# Designing a nanobody against ZapA

The target is the cell division protein ZapA from Malikia.

Target sequence: MSQRNASQKLEVQIMGQSYTLSCPEGGAAALQDAVDKVDATMCAIRDAGRIKSRDRIAVLACLNIAHELGQGQAEASHQQRLGSLLERLDQALASNDSPEPATR

Starting nanobody, numbered sequentially along the chain: EVQLVESGGGLVEAGGSLRLSCVASGLRLKYYGVAWFRQVPGQEREFVSHISGLGRSIYYADSVKGRFTISRDNAKNAMYLQMNELKPDDTAVYYCAAQALFFLNPVDPEEYDFWGQGTQVTVSS

Predicted starting complex, target first:
Amino acid sequence: MSQRNASQKLEVQIMGQSYTLSCPEGGAAALQDAVDKVDATMCAIRDAGRIKSRDRIAVLACLNIAHELGQGQAEASHQQRLGSLLERLDQALASNDSPEPATR
Amino acid sequence: EVQLVESGGGLVEAGGSLRLSCVASGLRLKYYGVAWFRQVPGQEREFVSHISGLGRSIYYADSVKGRFTISRDNAKNAMYLQMNELKPDDTAVYYCAAQALFFLNPVDPEEYDFWGQGTQVTVSS
Repeated sequence: MSQRNASQKLEVQIMGQSYTLSCPEGGAAALQDAVDKVDATMCAIRDAGRIKSRDRIAVLACLNIAHELGQGQAEASHQQRLGSLLERLDQALASNDSPEPATR
Repeated sequence: EVQLVESGGGLVEAGGSLRLSCVASGLRLKYYGVAWFRQVPGQEREFVSHISGLGRSIYYADSVKGRFTISRDNAKNAMYLQMNELKPDDTAVYYCAAQALFFLNPVDPEEYDFWGQGTQVTVSS
């Protein structure tokens, strides 16, 4: 029958912790790419030095990744957010053109 | 050790163009939001532009919108600011900054983790 149902196991490291993951045969490269992105995103947040908790770093890494995924769908709301924030910017000394608080 | 190094500043006449570069070492910029800020002596740093890790989110200050274009080249570990139609009011020291949490408010300097040392842009009338 089909050997496409065979799985393989990968040992990976995500921010210093080991995991054993399985994927379909031929899927290892895609899985490794996802692991590398999550690992590097979590390491970047750890290396900034502001957050120590692994759980919080993982949630924040998810927010970075989700933010990137949602950008095409949020384009109209960006213009509305930016306009609203500009009306408040005369009180903010850091910038002339700050956006509205994030939604998501 | 993390370093952000700006270059490409200089003296230019009003209406002219410059291209600023920011090259990083000690971190991979593709996993960071990066921004340009500018500062005139005696004033606070002013947000200019921001680009997210994969470049799917881009912001500009209204004062530069339509004239400036931010971009990144993650293979070269670099970010750029193309500045066209320069005005005397654009005269400032321009800083590159990077933030690990790029879903945060891009205009707040307090949300940035790493800063370059700056490059001077002077626009003469």

All structures and outcomes described here are computed predictions, and none has been measured.

## Step 1. Positions 53, 56 and 111

The binder replacements G53A, R56M and E111K are expected to weaken the complex relative to the parent, the best design so far and here the starting nanobody. In CDR2, R56 rests against target E68 and makes a backbone hydrogen bond to it, whereas M56 only grazes it, as does either residue at 53. In CDR3, K111 gives up the salt bridge to target R50 and brings a like charge nearby. These losses probably account for the decline, and the parent is kept.

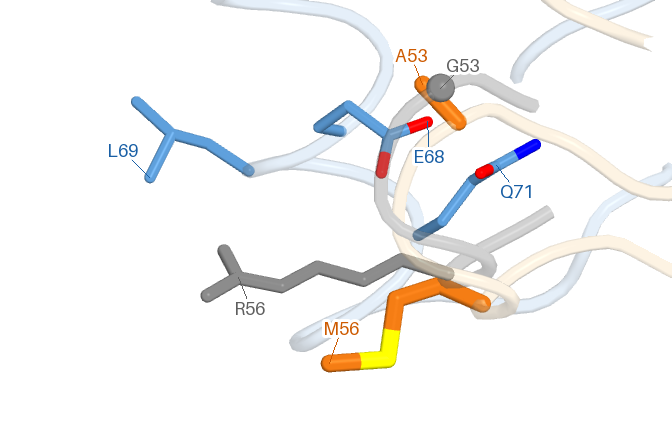
Binder R56M and G53A near target E68 and Q71, with old side chains gray, new ones orange and target residues blue. Only one of the repeated predictions is pictured each time, with dashes for its possible hydrogen bonds; some don't hold up in repeat predictions, and the text doesn't count them.

## Step 2. Positions 52, 57 and 113

The S52Y, S57H, D113W variant is predicted to perform worse than the parent. Y52 trades a hydrogen bond with target E68 for one with H67, and H57 adds one to target E75. W113 lies against target A48 and R50 but cannot form the aspartate's salt bridge. The binder shifts, also separating E111 from target R50 and R56 from target E68. The new contacts apparently do not repay these losses.

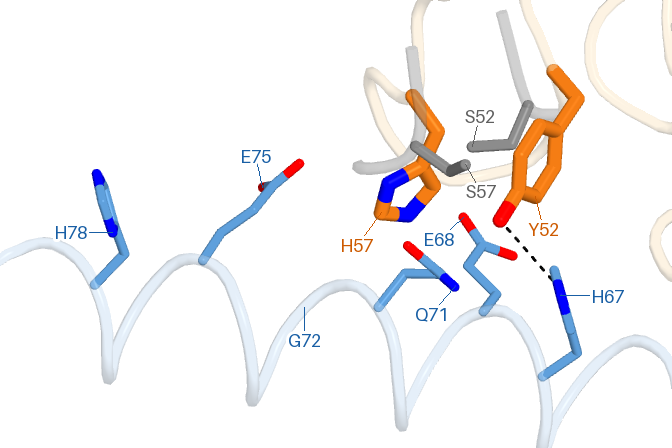
S57H and S52Y beside target H67, E68, Q71 and E75.

## Step 3. Positions 55, 102 and 113

With G55N, F102I and D113Y, predicted binding falls sharply, and the variant cannot be placed reliably. In the parent, G55 makes a backbone hydrogen bond to target E68, F102 lies against target N64 and H67, and D113 pairs with target R50. With all these sites altered together, no single cause can be assigned.

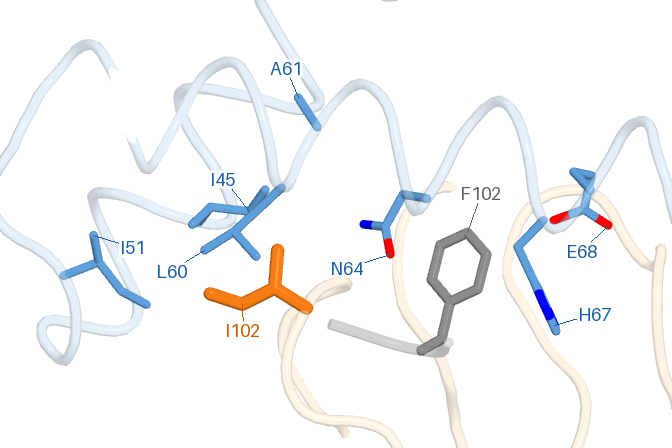
F102I laid onto the parent's pose, near target N64, H67 and E68.

## Step 4. Positions 53 and 114

G53P and F114I are expected to weaken the complex. P53 still only brushes target E68, but the binder moves and the backbone hydrogen bonds from G55 and R56 to that glutamate disappear, although F102 now touches it. Rigid proline may reshape CDR2. I114 also loses the phenylalanine's light contact with target D47 and A48.

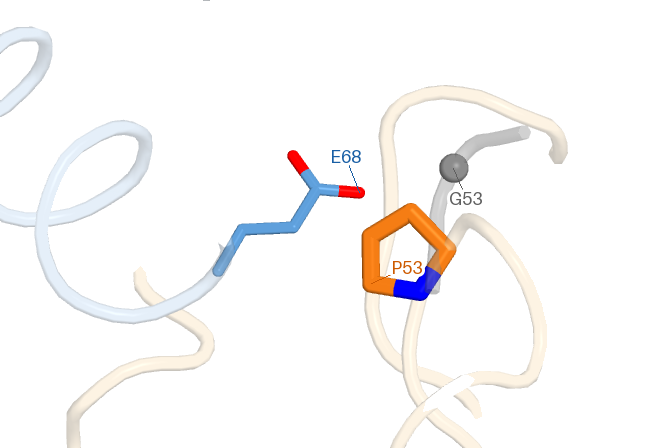
G53P beside target E68.

## Step 5. Positions 103, 105 and 107

The CDR3 variant F103M, N105D, V107I is predicted to do worse than the parent. M103 touches the same target residues as F103, namely L60, L63, N64 and H67, though the pose shifts. Positions 105 and 107 make no lasting contact before or after. The contacts do not explain the result, although a flat ring may fit this surface better than a flexible chain.

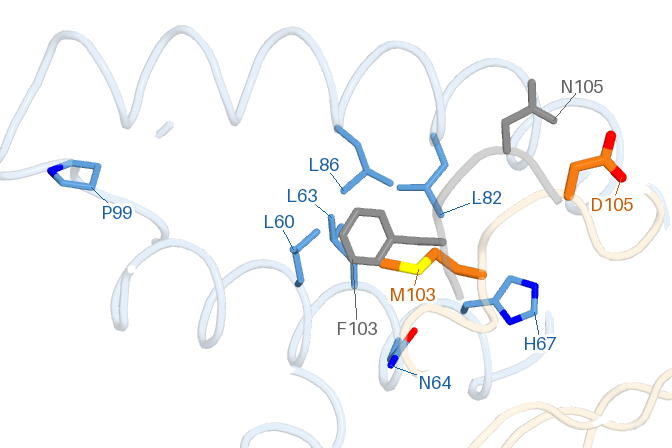
F103M and N105D with target L60, L63, N64 and H67.

## Step 6. Positions 102, 104 and 113

Once F102R, L104Q and D113K are introduced, binding is expected to drop steeply, and no dependable arrangement emerges. L104 has no steady target contact to lose. However, arginine puts a charge where F102 meets target N64 and H67, and lysine replaces the acidic partner of target R50, inviting repulsion. Either could contribute. The starting nanobody remains the parent.

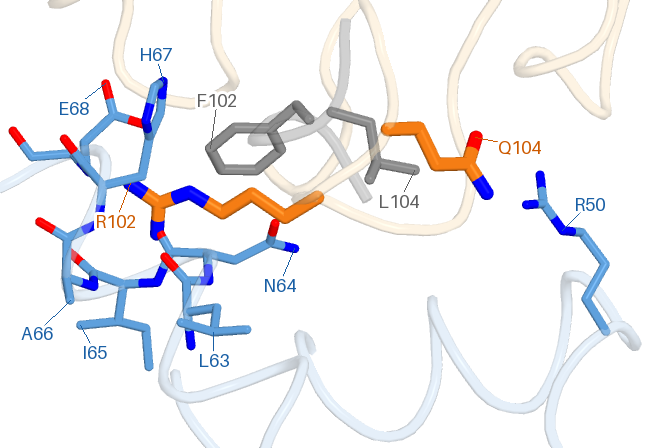
F102R and L104Q laid onto the parent's pose, with target N64, H67 and E68.

## Step 7. Positions 31, 53 and 102

Y31R, G53R and F102L are expected to strengthen the complex. In CDR1, R31 reaches target A44 as well as the A40 that tyrosine touches. R53 forms a salt bridge with target E68, which glycine only grazes, despite approaching the like charge of target K37. L102 keeps the backbone hydrogen bond to target N64, adds one to H67, and nestles against N64 and E68.

The binder shifts, so that Y32 hydrogen-bonds to the backbone of target A44 and F114 meets target A48, while S52 and L54 release target E68. The new salt bridge and better CDR3 seating are plausible causes, but no replacement is tested alone. This variant becomes the parent.

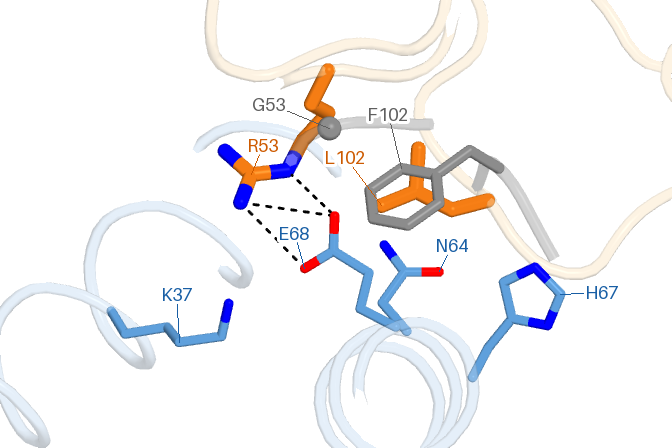
F102L and G53R among target K37, N64, H67 and E68.

## Step 8. Positions 32, 102 and 112

The Y32N, L102V, Y112R variant is predicted to perform far worse than the new parent, and its position on ZapA is uncertain. Asparagine lacks the ring and reach that Y32 uses at target A44, and valine is shorter than L102, which touches target N64 and E68. Arginine puts a positive charge where Y112 skims target R50. Any of these might be costly.

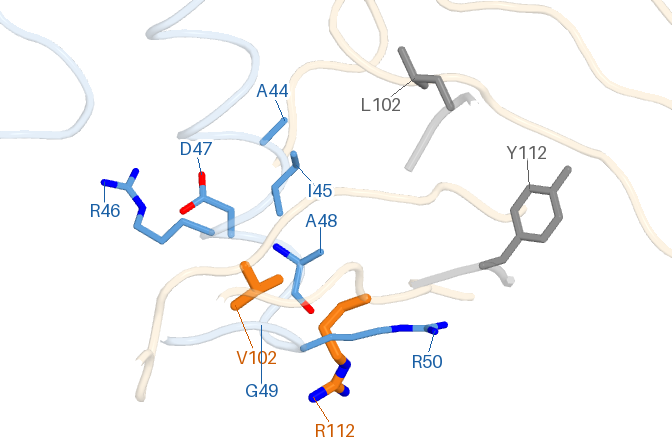
L102V and Y112R laid onto the parent's pose, with target residues A44 through R50.

## Step 9. Positions 53, 56 and 111

With R53Q, R56I and E111S, predicted binding decreases. Neutral Q53 removes the like-charge pairing with target K37 but also the salt bridge to E68. Position 56 stays at the margin near target E75, and position 111 only brushes target R50 before and after. The salt bridge is the clearest loss, suggesting that it is worth the nearby repulsion.

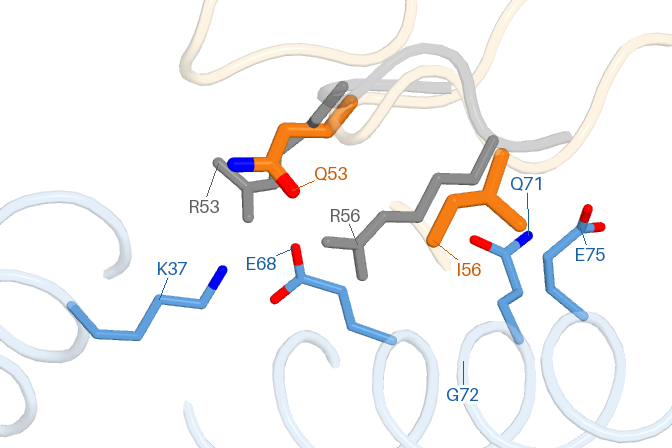
R53Q and R56I near target K37, E68 and E75, with the old binder laid onto the new pose.

## Step 10. Positions 31, 57 and 102

R31H, S57G and L102R are expected to weaken the complex greatly, leaving no trustworthy pose. Histidine shortens the side chain spanning target A40 and A44, while glycine removes only a faint contact with target Q71. Arginine at 102 accompanies a large decline, as in step 6, so this site may favor a nonpolar group despite the nearby target E68.

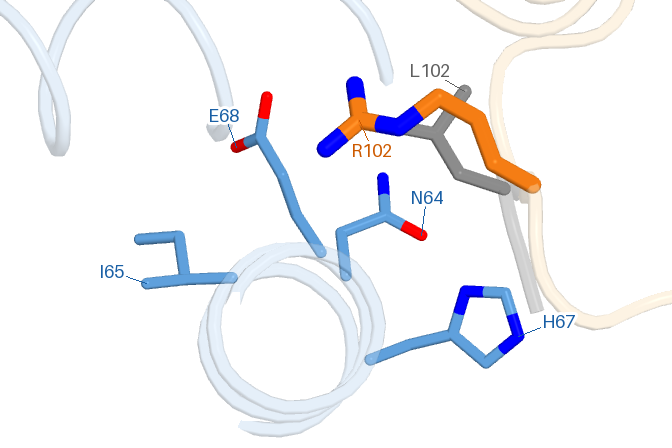
L102R beside target N64, H67 and E68.

## Step 11. Positions 102 and 103

The L102V, F103L variant is predicted to fall short of the parent. V102 still touches target N64 and E68 but loses the backbone hydrogen bond to H67. L103 holds target L63 and H67 while letting go of L60 and N64. In CDR2, R53 moves from target K37 to hydrogen-bond with T41, and L54 regains target E68. These gains seem not to offset the smaller CDR3 footprint.

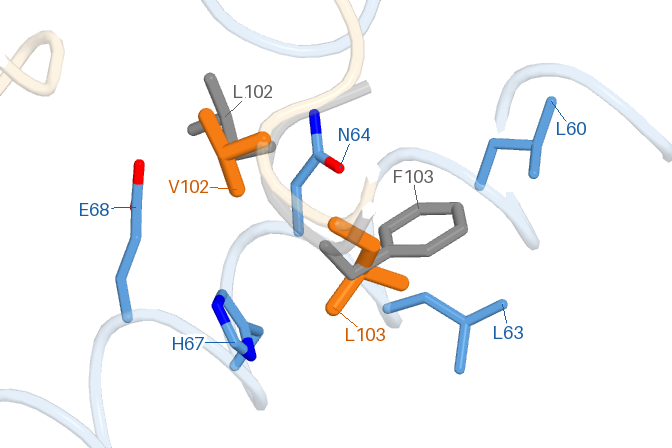
L102V and F103L against target L60, L63, N64, H67 and E68.

## Step 12. Positions 32, 57 and 101

After Y32W, S57E and L101Y, binding is expected to be much weaker, and the complex cannot be modelled with confidence. Larger rings replace Y32 at target A44 and L101 at the hydrophobic target pair I45 and L60, while glutamate adds a charge near target Q71. Crowding is possible but unproven.

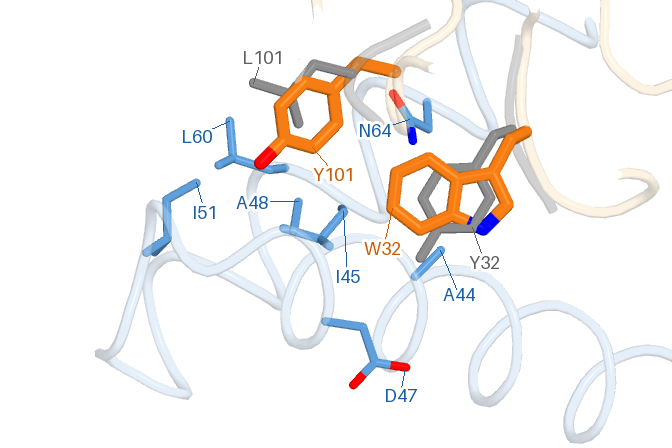
L101Y and Y32W laid onto the parent's pose, near target A44, I45 and L60.

## Step 13. Positions 32, 57 and 101

Y32N, S57T and L101M are expected to weaken the complex severely, again without a reliable pose. Threonine is a small change near target Q71, and methionine keeps a nonpolar chain for target I45 and L60. Asparagine, also present in step 8, removes the ring at target A44 and is a reasonable suspect, though never isolated.

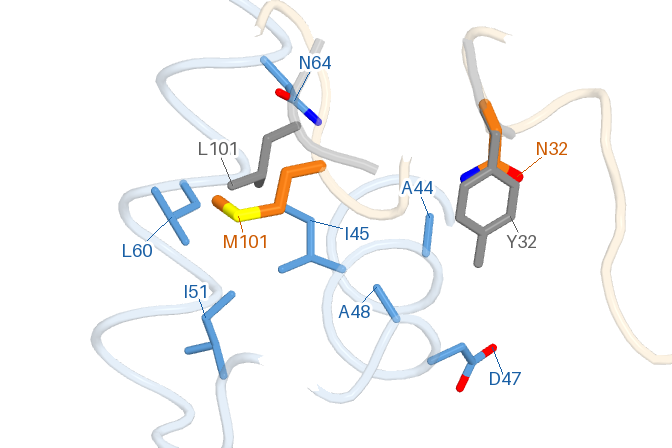
L101M and Y32N laid onto the parent's pose, near target A44, I45 and L60.

## Step 14. Positions 57 and 99

The S57Y, Q99R variant is predicted to outperform the parent. Where S57 only skims target Q71, the larger Y57 rests against it. Neither glutamine nor arginine at CDR3 position 99 contacts the target steadily. The added surface at 57 is the visible explanation, but an indirect effect of R99 cannot be excluded. Both replacements are carried into the new parent.

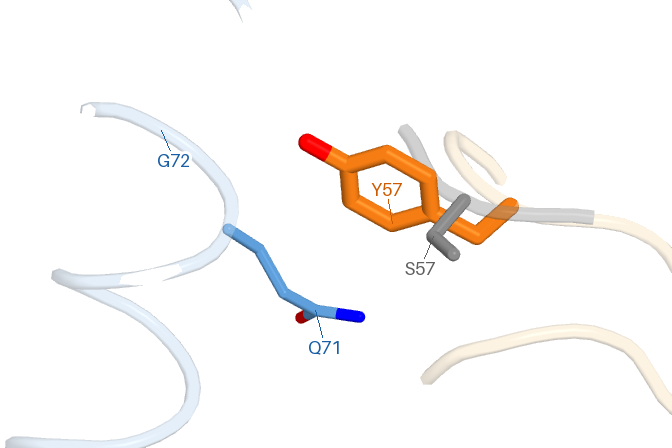
S57Y beside target Q71 and G72.

## Step 15. Positions 32 and 101

With Y32F and L101F, binding is expected to decrease. F32 still touches target A44 but lacks the hydroxyl to bond with its backbone. F101 extends beyond target I45 and L60 to A48, R50 and I51. The binder shifts: R31 leaves target A44, A100 reaches it, and R53 bonds to target T41. The bulkier ring may displace the binder, so broader contact need not mean a better fit.

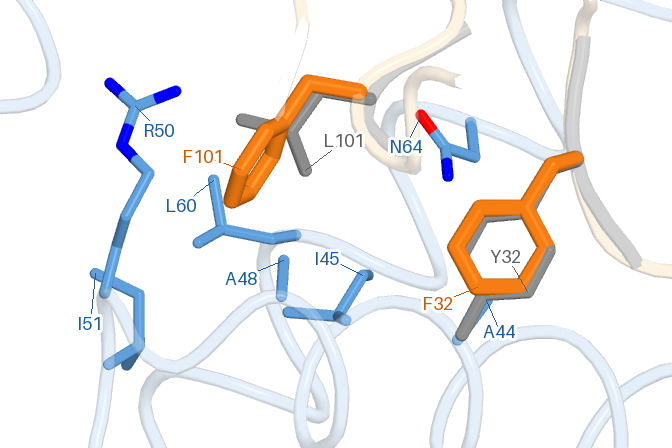
L101F and Y32F near target A44, I45, I51 and L60, with the old binder laid onto the new pose.

## Step 16. Positions 99 and 102

R99Q and L102T are expected to weaken the complex substantially. Position 99, returned to glutamine, still makes no steady contact. T102 keeps the backbone hydrogen bond to target N64 but loses the one to H67, along with leucine's close fit against N64 and E68. R31 also leaves target A44. The short, polar threonine is the likelier cause.

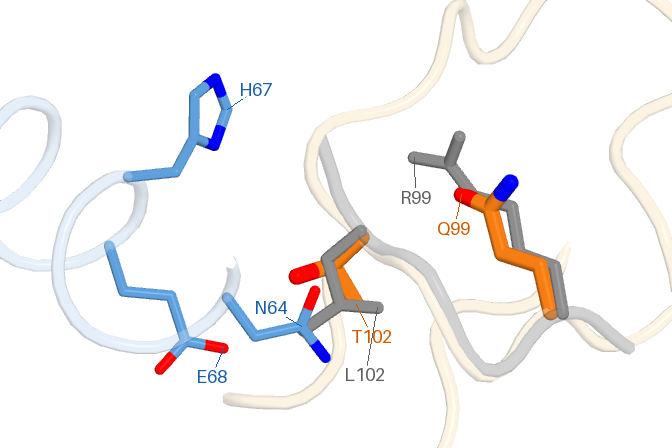
L102T and R99Q with target N64, H67 and E68.

## Step 17. Positions 32, 103 and 110

The Y32W, F103T, E110Y variant is predicted to perform far worse than the parent and has no settled placement. Threonine is probably too small and polar to cover target L60, L63, N64 and H67 as F103 does. Tryptophan could disturb the fit at target A44, and tyrosine replaces E110, which makes a backbone hydrogen bond to target R50. Their effects cannot be separated.

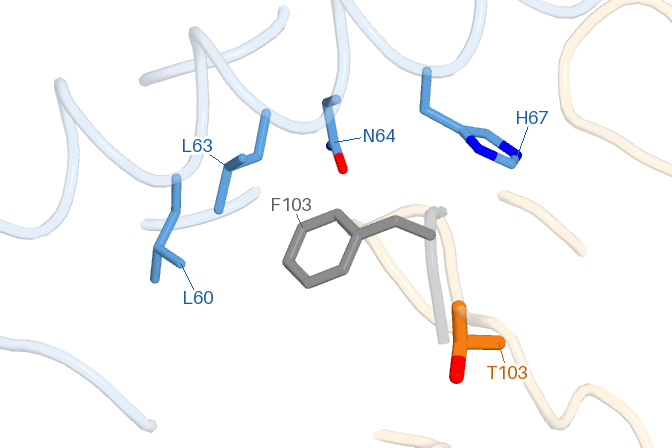
F103T laid onto the parent's pose, facing target L60, L63, N64 and H67.

## Step 18. Positions 32, 102 and 103

Once Y32K, L102V and F103H are introduced, predicted binding falls markedly and the pose becomes uncertain. Lysine replaces the ring at target A44, valine shortens the side chain at target N64 and E68, and histidine brings a polar ring to target L60 and L63. The combination probably sacrifices too much nonpolar contact.

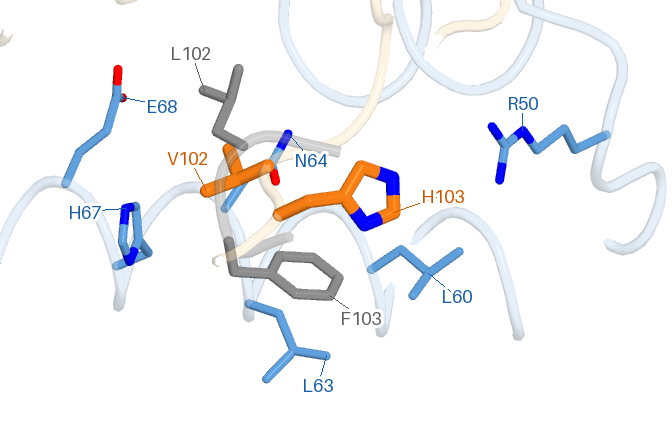
L102V and F103H laid onto the parent's pose, near target L60, L63, N64 and E68.

## Step 19. Positions 32, 57 and 59

Y32F, Y57P and Y59K are expected to leave the strength of the complex about unchanged. F32 keeps contact with target A44 without the hydrogen bond, P57 lies against target Q71 as tyrosine does, and K59 loses a faint contact there. R31 leaves target A44, while R53 bonds to target T41 and joins L54 against target E68. Gains and losses may cancel. The hydroxyl at 32 therefore looks dispensable in this setting, which points toward L101F in step 15. The parent is kept.

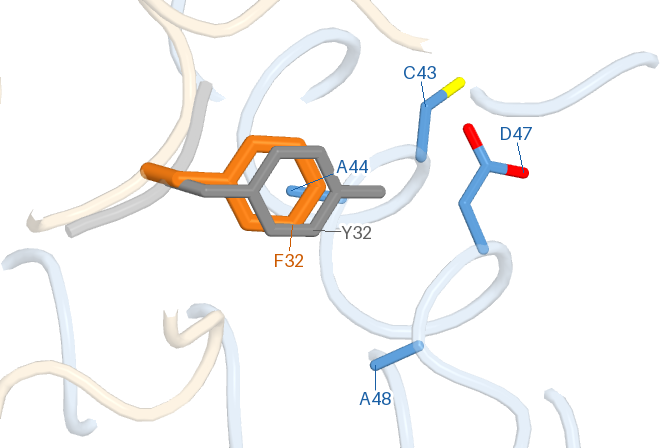
Y32F beside target C43, A44, D47 and A48.

## The resulting design

The best design comes from step 14 and carries Y31R, G53R, S57Y, Q99R and F102L. It is predicted to bind far better than the starting nanobody, with moderate confidence in the modelled interface.

Final sequence: EVQLVESGGGLVEAGGSLRLSCVASGLRLKRYGVAWFRQVPGQEREFVSHISRLGRYIYYADSVKGRFTISRDNAKNAMYLQMNELKPDDTAVYYCAARALLFLNPVDPEEYDFWGQGTQVTVSS

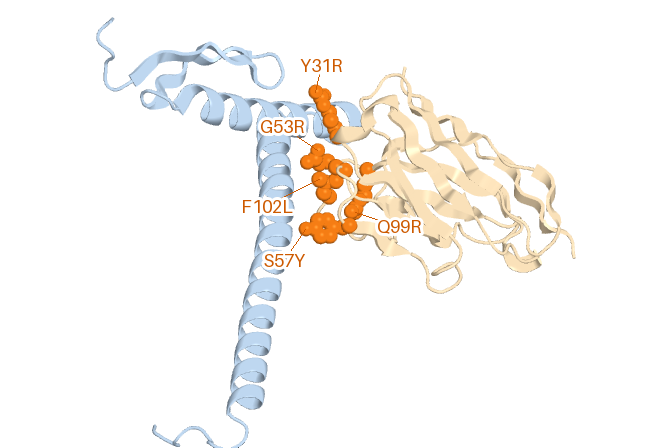
The final complex, with the target pale blue, the binder pale orange and side chains that differ from the start as orange spheres.

## What the predictions favor for ZapA

The predictions favor a nonpolar CDR3 core against the target's helices. Binder A100 meets target I45, L101 covers I45 and L60, L102 fits against N64 and E68, and F103 spans L60, L63, N64 and H67. Backbone hydrogen bonds to target N64 and H67 secure this segment.

Around that core, they favor complementary charges, with binder R53 facing target E68 and binder D113 facing target R50, which also makes backbone hydrogen bonds with binder E110 and E111. Binder R31 and a tyrosine or phenylalanine at 32 cover target A40 and A44, binder F114 rests on target A48, and tyrosine or possibly proline at 57 meets target Q71.

The features to avoid are short, beta-branched or charged residues at 102, loss of the phenylalanine at 103, larger rings at 101, tryptophan or nonaromatic residues at 32, and added positive charge near target R50. Because every step combines replacements, these preferences remain inferences about the individual positions.